Side-chain swaps in a minibinder against the DnaJ J domain

The target was the J domain of the chaperone protein DnaJ from Methanosarcina mazei.

Target sequence: DYYEILGLSKDSSVEDIKKTYRKLALQYHPDRNKEPGAEEKFKEISEAYAVLSDAEKRAQYDRFG

Starting binder sequence: SNPEIEEAVEMHKLAVMYYHELKAALKKAKKMKSSAKKKAAIAESRRDIKEAQNYIIGFYKKLSDYLKANGINDPKSMAILKEFKGWAKFIRSQ

Computed backbone of the complex, before any changes:
Amino acid sequence: DYYEILGLSKDSSVEDIKKTYRKLALQYHPDRNKEPGAEEKFKEISEAYAVLSDAEKRAQYDRFG
Amino acid sequence: SNPEIEEAVEMHKLAVMYYHELKAALKKAKKMKSSAKKKAAIAESRRDIKEAQNYIIGFYKKLSDYLKANGINDPKSMAILKEFKGWAKFIRSQ
């Protein structure tokens, strides 16, 4: 669930999604975070953002998952 | 092009965008009616802004060190470093 990956509710604004993505992307970027699983988390966060930040893609995701 | 410099540019851009979003969030938090929720939102925004500032300064230092270590001094790379430095100076003046 993309909302769970970002720690957001389904009624979050696009502004909240962008802010959260930028925070998490900075936190989990492989160059700055060497913990096991950081790269995979970064990829998950990026995928969730690619869908939820685009209104058309988000609407489709909300309907069909 | 150089993947390390491209990644540095992308990450710096993310930090600057985050900084701008947080400044807007702080302004919004200062307008809240509830005293307890207002104080919490302001404190959170200020901590996050400091974090974003640290990222911006850190990416400048990292890029500077990388270019020096690899002997990279072409005009395009130097222009990118100058932009990072300008942001670092702006942040330090806050």
């Amino acid at each position: 669930d993309y909302y769970e990956i970002l720690g957001l509710s389904k009624d979050s604004s696009v502004e909240d999604i962008k802010k959260t993505y930028r925070k998490l992307a900075l936190q989990y970027h492989p160059d700055r975070n060497k913990e096991p699983g950081a790269e995979e988390k970064f990829k998950e966060i990026s995928e969730a953002y690619a869908v939820l930040s685009d209104a058309e893609k988000r609407a489709q995701y909300d309907r069909f998952g | 092009s150089n993947p390390e410099i491209e990644e540095a540019v992308e990450m710096h851009k993310l930090a600057v965008m985050y900084y701008h979003e947080l400044k807007a969030a702080l302004k919004k938090a200062k307008k809240m009616k509830s005293s307890a929720k207002k104080k919490a939102a302001i404190a959170e925004s200020r901590r996050d802004i400091k974090e974003a500032q640290n990222y911006i300064i850190g990416f400048y230092k990292k890029l500077s060190d990388y270019l020096k270590a690899n002997g990279i001094n072409d005009p395009k790379s130097m222009a990118i470093l100058k932009e990072f430095k300008g942001w670092a100076k702006f942040i330090r003046s806050q």

Every structure and binding outcome described here was computed, and none was measured.

(1) Binder Glu7 to Ser was tried first, and modelled binding rose relative to the starting design. On helix 1, the glutamate had touched and hydrogen-bonded to target His29, but lay near the like charge of target Asp31. Serine instead rested against Asp31 and hydrogen-bonded to it, probably replacing a repulsion with an attraction. Binder Leu14 and Glu21 also gained contacts with target Ala25 and Lys18, respectively. This variant became the running best.

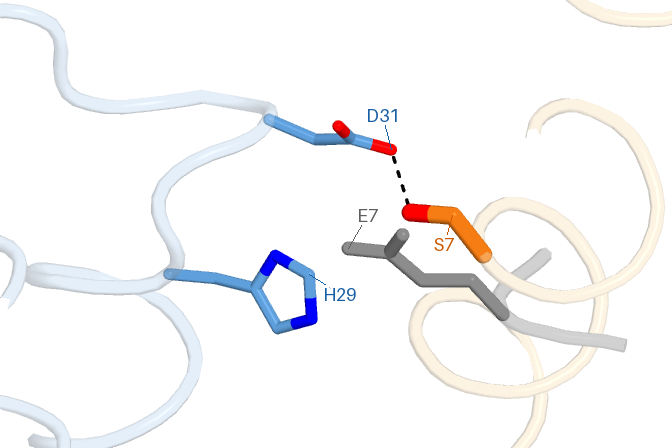
Binder Glu7 to Ser, with the old side chain in gray, the new one in orange, and target His29 and Asp31 in blue. Throughout, dashed lines are the polar contacts of just the one model drawn; some don't hold up in repeat predictions, and the text doesn't count them.

(2) The variant with binder Leu22 to Thr showed a large gain in predicted affinity. Both side chains lay against target Lys19 from helix 1, so that contact alone did not explain it. Elsewhere, binder Glu21 reached Lys19, binder Asp48 formed salt bridges with both Lys19 and Lys23 of the target, and binder Tyr55 left target Arg32. The smaller residue may have let the acidic groups settle closer to the lysines. The swap was kept.

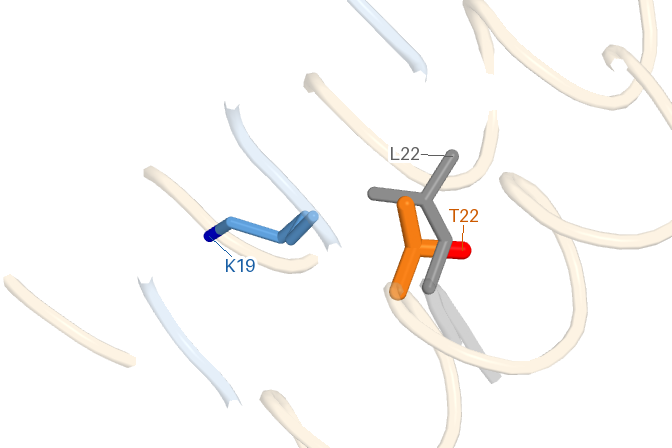
Binder Leu22 to Thr beside target Lys19.

(3) Computed against the running best, binder Glu21 to Phe, Ala25 to Val and Asp48 to Pro were together strongly negative for binding. Glu21 had paired with target Arg22, Asp48 had paired with target Lys19 and Lys23, and Ala25 had grazed Lys19. The variant could not be placed reliably on the target. Lost salt bridges and a proline within helix 2 were plausible causes, though neither was isolated. All three swaps were discarded.

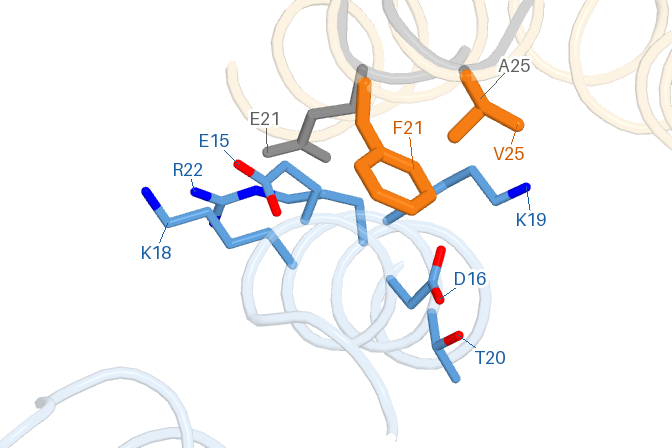
Binder Glu21 to Phe and Ala25 to Val, laid onto the earlier design's pose near target Lys18, Lys19 and Arg22.

(4) According to the structural model, binder Met11 to Leu increased binding. From helix 1, methionine had touched target Leu26, His29 and Arg32, whereas leucine kept only His29 and Arg32. The contacts therefore did not account for the gain, although leucine is less flexible and may cost less to hold in place. Leu11 was carried forward.

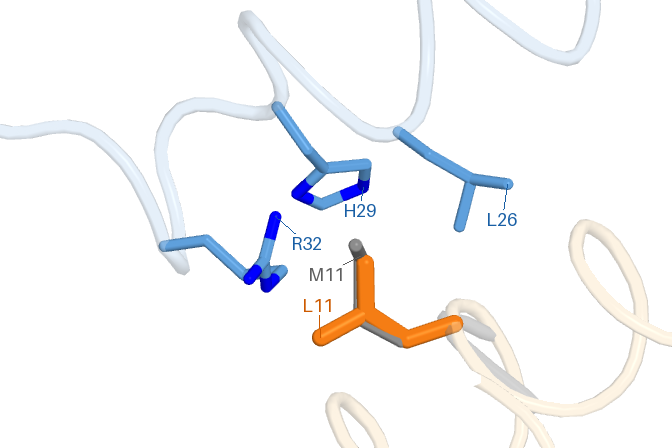
Binder Met11 to Leu with target Leu26, His29 and Arg32.

(5) If binder Glu10 were swapped to Tyr, the prediction indicated, binding would probably be compromised. This helix 1 glutamate had hydrogen-bonded to target His29, and tyrosine stayed against the histidine without that bond. The swap also removed a negative charge near target Asp31, but any relief was apparently outweighed by the lost bond. Glu10 was retained.

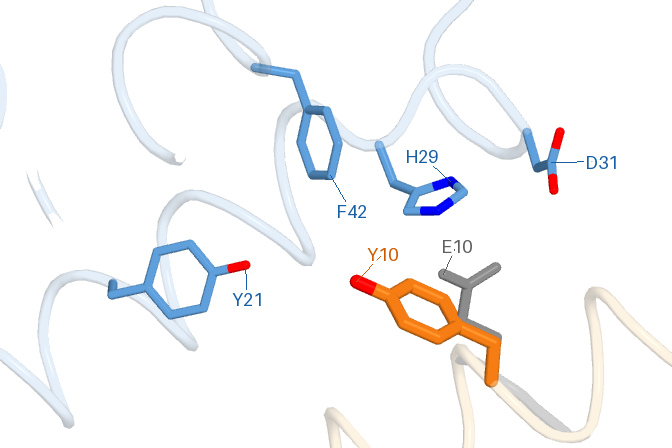
Binder Glu10 to Tyr with target Tyr21, His29, Asp31 and Phe42.

(6) When binder Tyr55 to Ser was tried, modelled binding dropped. The tyrosine on helix 2 had leaned on target Leu26, while serine only brushed target Arg32. The likely cost was uncovering a hydrophobic side chain with no substantial interaction in return. The running best was unchanged.

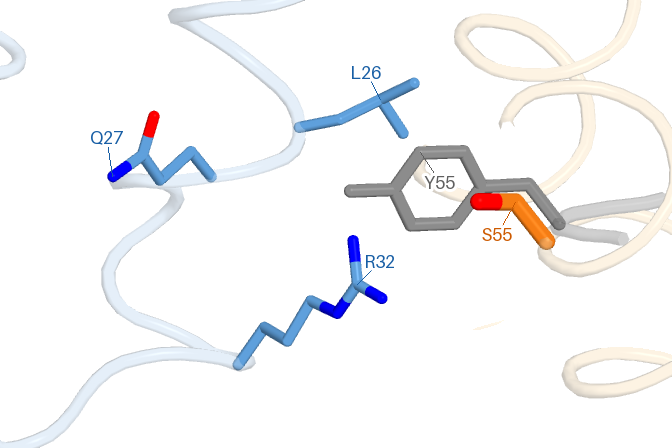
Binder Tyr55 to Ser near target Leu26, Gln27 and Arg32.

(7) The variant with binder Lys28 to Asn showed essentially no change in predicted affinity. The lysine, on helix 1, had scarcely reached target Ser13, and asparagine made no consistent contact. The position seemed too peripheral for this loss of charge to matter, and the swap was not adopted.

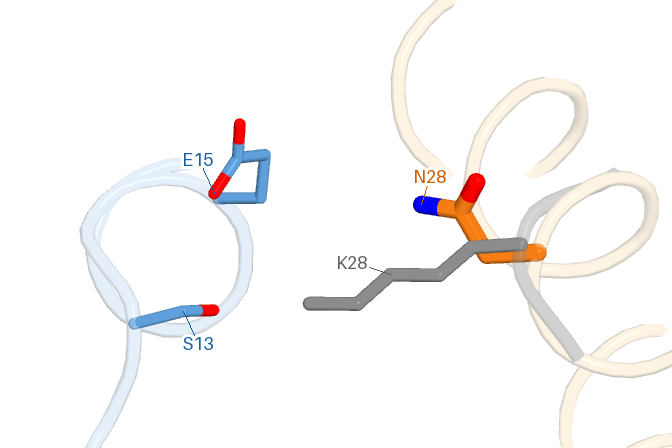
Binder Lys28 to Asn with target Ser13 and Glu15.

(8) For binder Glu10 to Thr, Glu21 to Lys and Glu51 to Arg, the computed outcome against the running best was sharply negative for binding. The glutamates had supplied, respectively, a hydrogen bond to target His29 and salt bridges to target Arg22 and Lys23. No dependable bound arrangement emerged. Reversing charges opposite a basic surface probably caused repulsion, but each swap's share was unknown. None was kept.

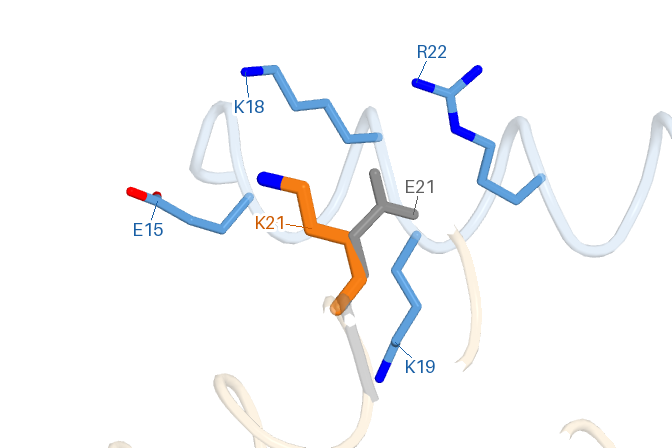
Binder Glu21 to Lys, laid onto the earlier design's pose near target Glu15, Lys18, Lys19 and Arg22.

(9) In the structural model, binder Ala15 to Ile, Glu21 to Ala and Ala25 to Lys greatly decreased binding. On helix 1, Ala15 had lightly touched target Leu26, Ala25 had grazed target Lys19, and Glu21 had paired with target Arg22. The variant's position on the target was uncertain. Crowding, a lost salt bridge and added positive charge could each have contributed, and the combination was dropped.

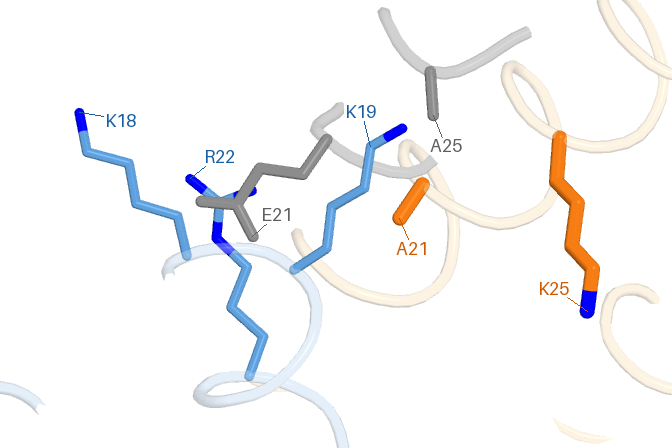
Binder Glu21 to Ala and Ala25 to Lys with target Lys18, Lys19 and Arg22.

(10) Were binder Ala15 swapped to Trp alone, binding was expected to be severely compromised. Alanine had made only marginal contact with target Leu26, yet tryptophan left no credible complex. A light contact need not mean spare room, and the bulky ring probably kept helix 1 from seating against the target. Ala15 stayed.

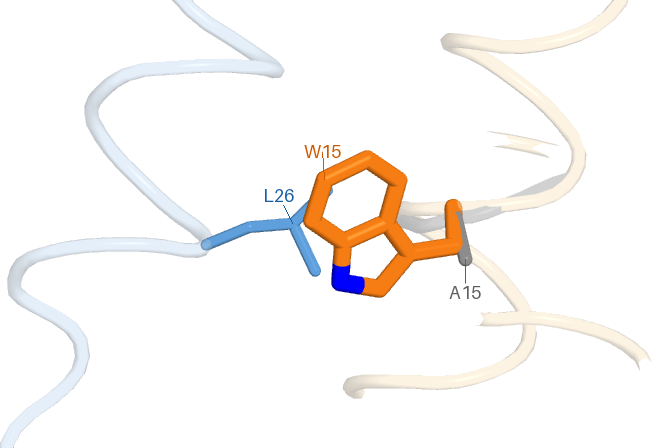
Binder Ala15 to Trp, laid onto the earlier design's pose beside target Leu26.

(11) Binder Phe59 to Tyr was tried, and modelled binding fell steeply. Phenylalanine on helix 2 had packed against target Leu26 and Arg32. Tyrosine hardly reached either, and binder Glu10 also lost its packing against target His29. The added hydroxyl may have been hard to accommodate in a snug, largely nonpolar site, shifting the neighbouring interface. The swap was rejected.

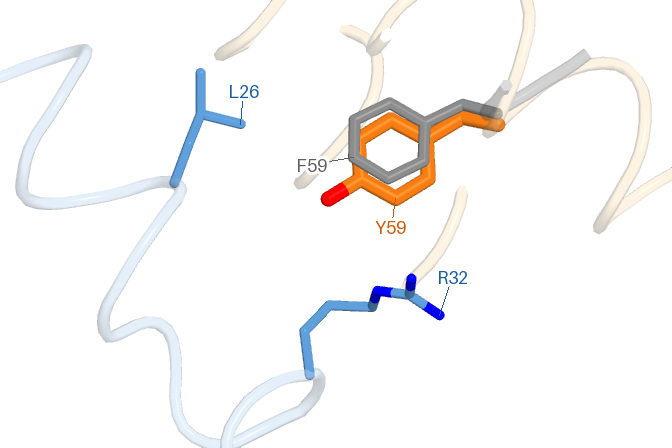
Binder Phe59 to Tyr with target Leu26 and Arg32.

(12) The variant combining binder Glu21 to Asp, Glu51 to Trp and Tyr55 to Asn showed a gain in predicted affinity. Aspartate lost touch with target Lys18 but kept the Lys19 contact and the Arg22 salt bridge. On helix 2, tryptophan traded a salt bridge with target Lys23 for packing across Lys23, Leu26 and Gln27, while asparagine gave up Leu26 and hydrogen-bonded to target Arg32. Binder Ala25 also settled against target Lys19. Trp51 may have taken over the covering of Leu26, a compensation that Tyr55 to Ser had lacked, but no swap could be credited alone. All three entered the running best.

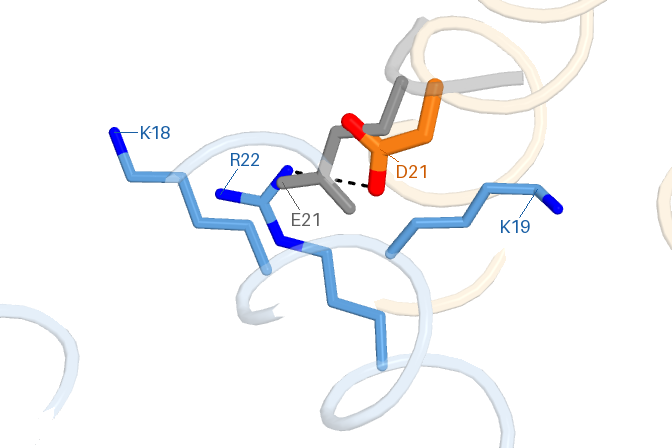
Binder Glu21 to Asp with target Lys18, Lys19 and Arg22.

(13) Computed against the new running best, binder Asp48 to Glu was about flat for binding. Aspartate on helix 2 had bridged target Lys19 and Lys23, whereas glutamate paired only with Lys19. Keeping a negative charge here seemed to matter more than its exact pairing. Asp48 remained.

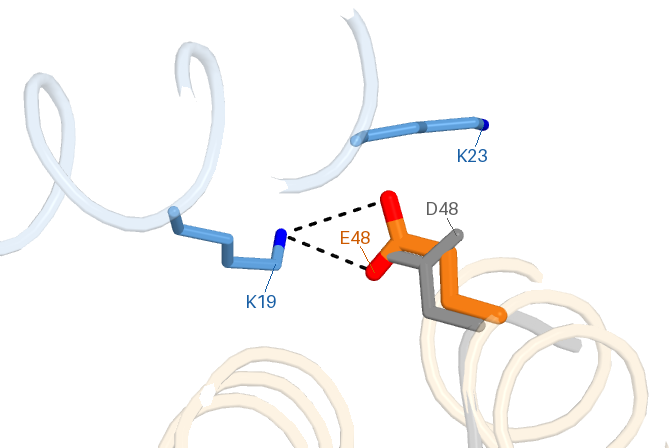
Binder Asp48 to Glu with target Lys19 and Lys23.

(14) According to the structural model, binder Tyr18 to Lys decreased binding by a wide margin. The helix 1 tyrosine had spanned target Lys19, Arg22, Lys23 and Leu26, and with lysine the binder found no well-defined placement. An aromatic ring can lie along the hydrocarbon stems of basic residues, whereas lysine probably forfeited that packing and brought a repelling charge. Tyr18 was kept.

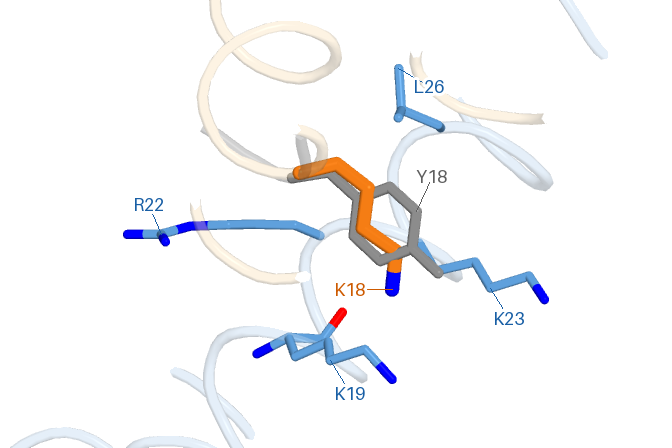
Binder Tyr18 to Lys, laid onto the earlier design's pose among target Lys19, Arg22, Lys23 and Leu26.

(15) If binder Leu14 to Ile, Asp21 to Lys and Trp51 to Tyr were made together, binding was predicted to be badly compromised. Leu14 had rested on target Ala25 and Leu26, Asp21 had paired with target Arg22, and Trp51 had covered target Lys23, Leu26 and Gln27. The new contacts could not be assigned with confidence. Charge reversal beside Arg22 was a reasonable suspect, though altered packing could not be excluded. The variant was set aside.

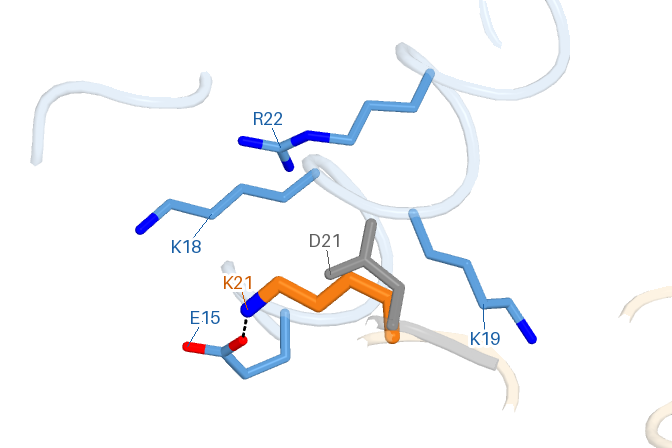
Binder Asp21 to Lys with target Glu15, Lys18, Lys19 and Arg22.

(16) Binder Leu11 to Thr, Tyr18 to Gln and Thr22 to Trp were tried together on helix 1, and modelled binding dropped sharply. Leu11 had touched target His29, Tyr18 had lain between target Lys19 and Leu26, and Thr22 had skimmed Lys19. No trustworthy complex resulted. Losing the ring at position 18 or adding bulk at 22 would each fit earlier variants, but the effects were not separable. The swaps were not kept.

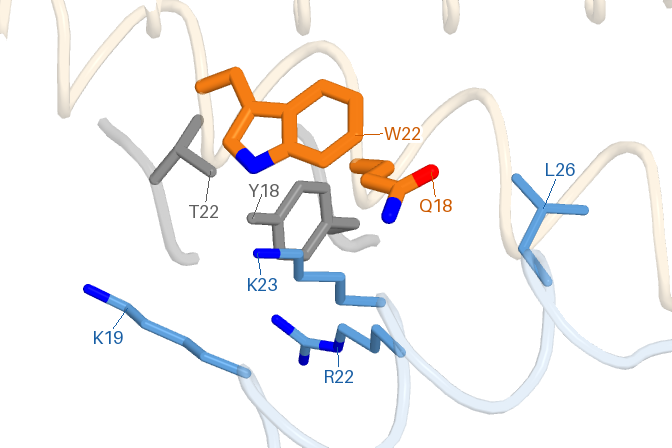
Binder Tyr18 to Gln and Thr22 to Trp with target Lys19, Arg22, Lys23 and Leu26.

The best design overall was variant 12, which was predicted to bind far better than the start. It carried binder Glu7 to Ser, Met11 to Leu, Glu21 to Asp, Leu22 to Thr, Glu51 to Trp and Tyr55 to Asn.

Final binder sequence: SNPEIESAVELHKLAVMYYHDTKAALKKAKKMKSSAKKKAAIAESRRDIKWAQNNIIGFYKKLSDYLKANGINDPKSMAILKEFKGWAKFIRSQ

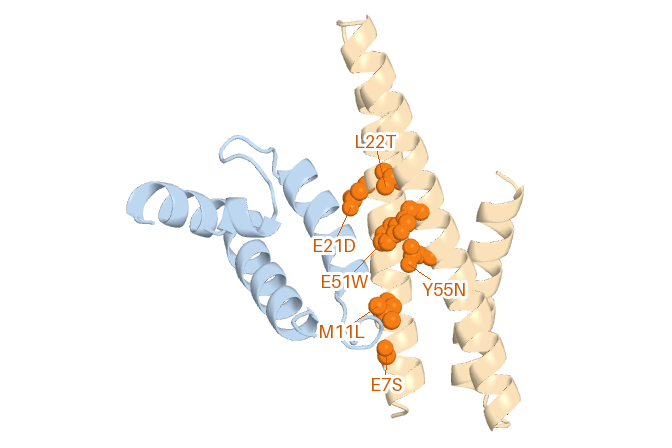
The whole final complex, with the target in pale blue, the binder in pale orange and the side chains that differ from the start as orange spheres.

The predictions favored a binder that surrounded target Leu26 with hydrophobic side chains: Leu14, a small Ala15, and the rings of Tyr18, Trp51 and Phe59. Beside this patch, they favored acidic residues at binder positions 21 and 48, facing target Arg22, Lys19 and Lys23, and threonine over leucine at binder position 22. Along the target's loop, binder Ser7, Glu10 and Asn55 supplied hydrogen bonds to Asp31, His29 and Arg32, respectively, with binder Leu11 against His29.

The predictions disfavored great bulk at binder position 15, lysine at 18, tyrosine at 10 or 59, and shrinking residue 55 without compensation. They also argued against positive charge opposite the target's basic helix and against removing the acid at binder position 21: every variant lacking that acid fared far worse, although each carried other swaps as well.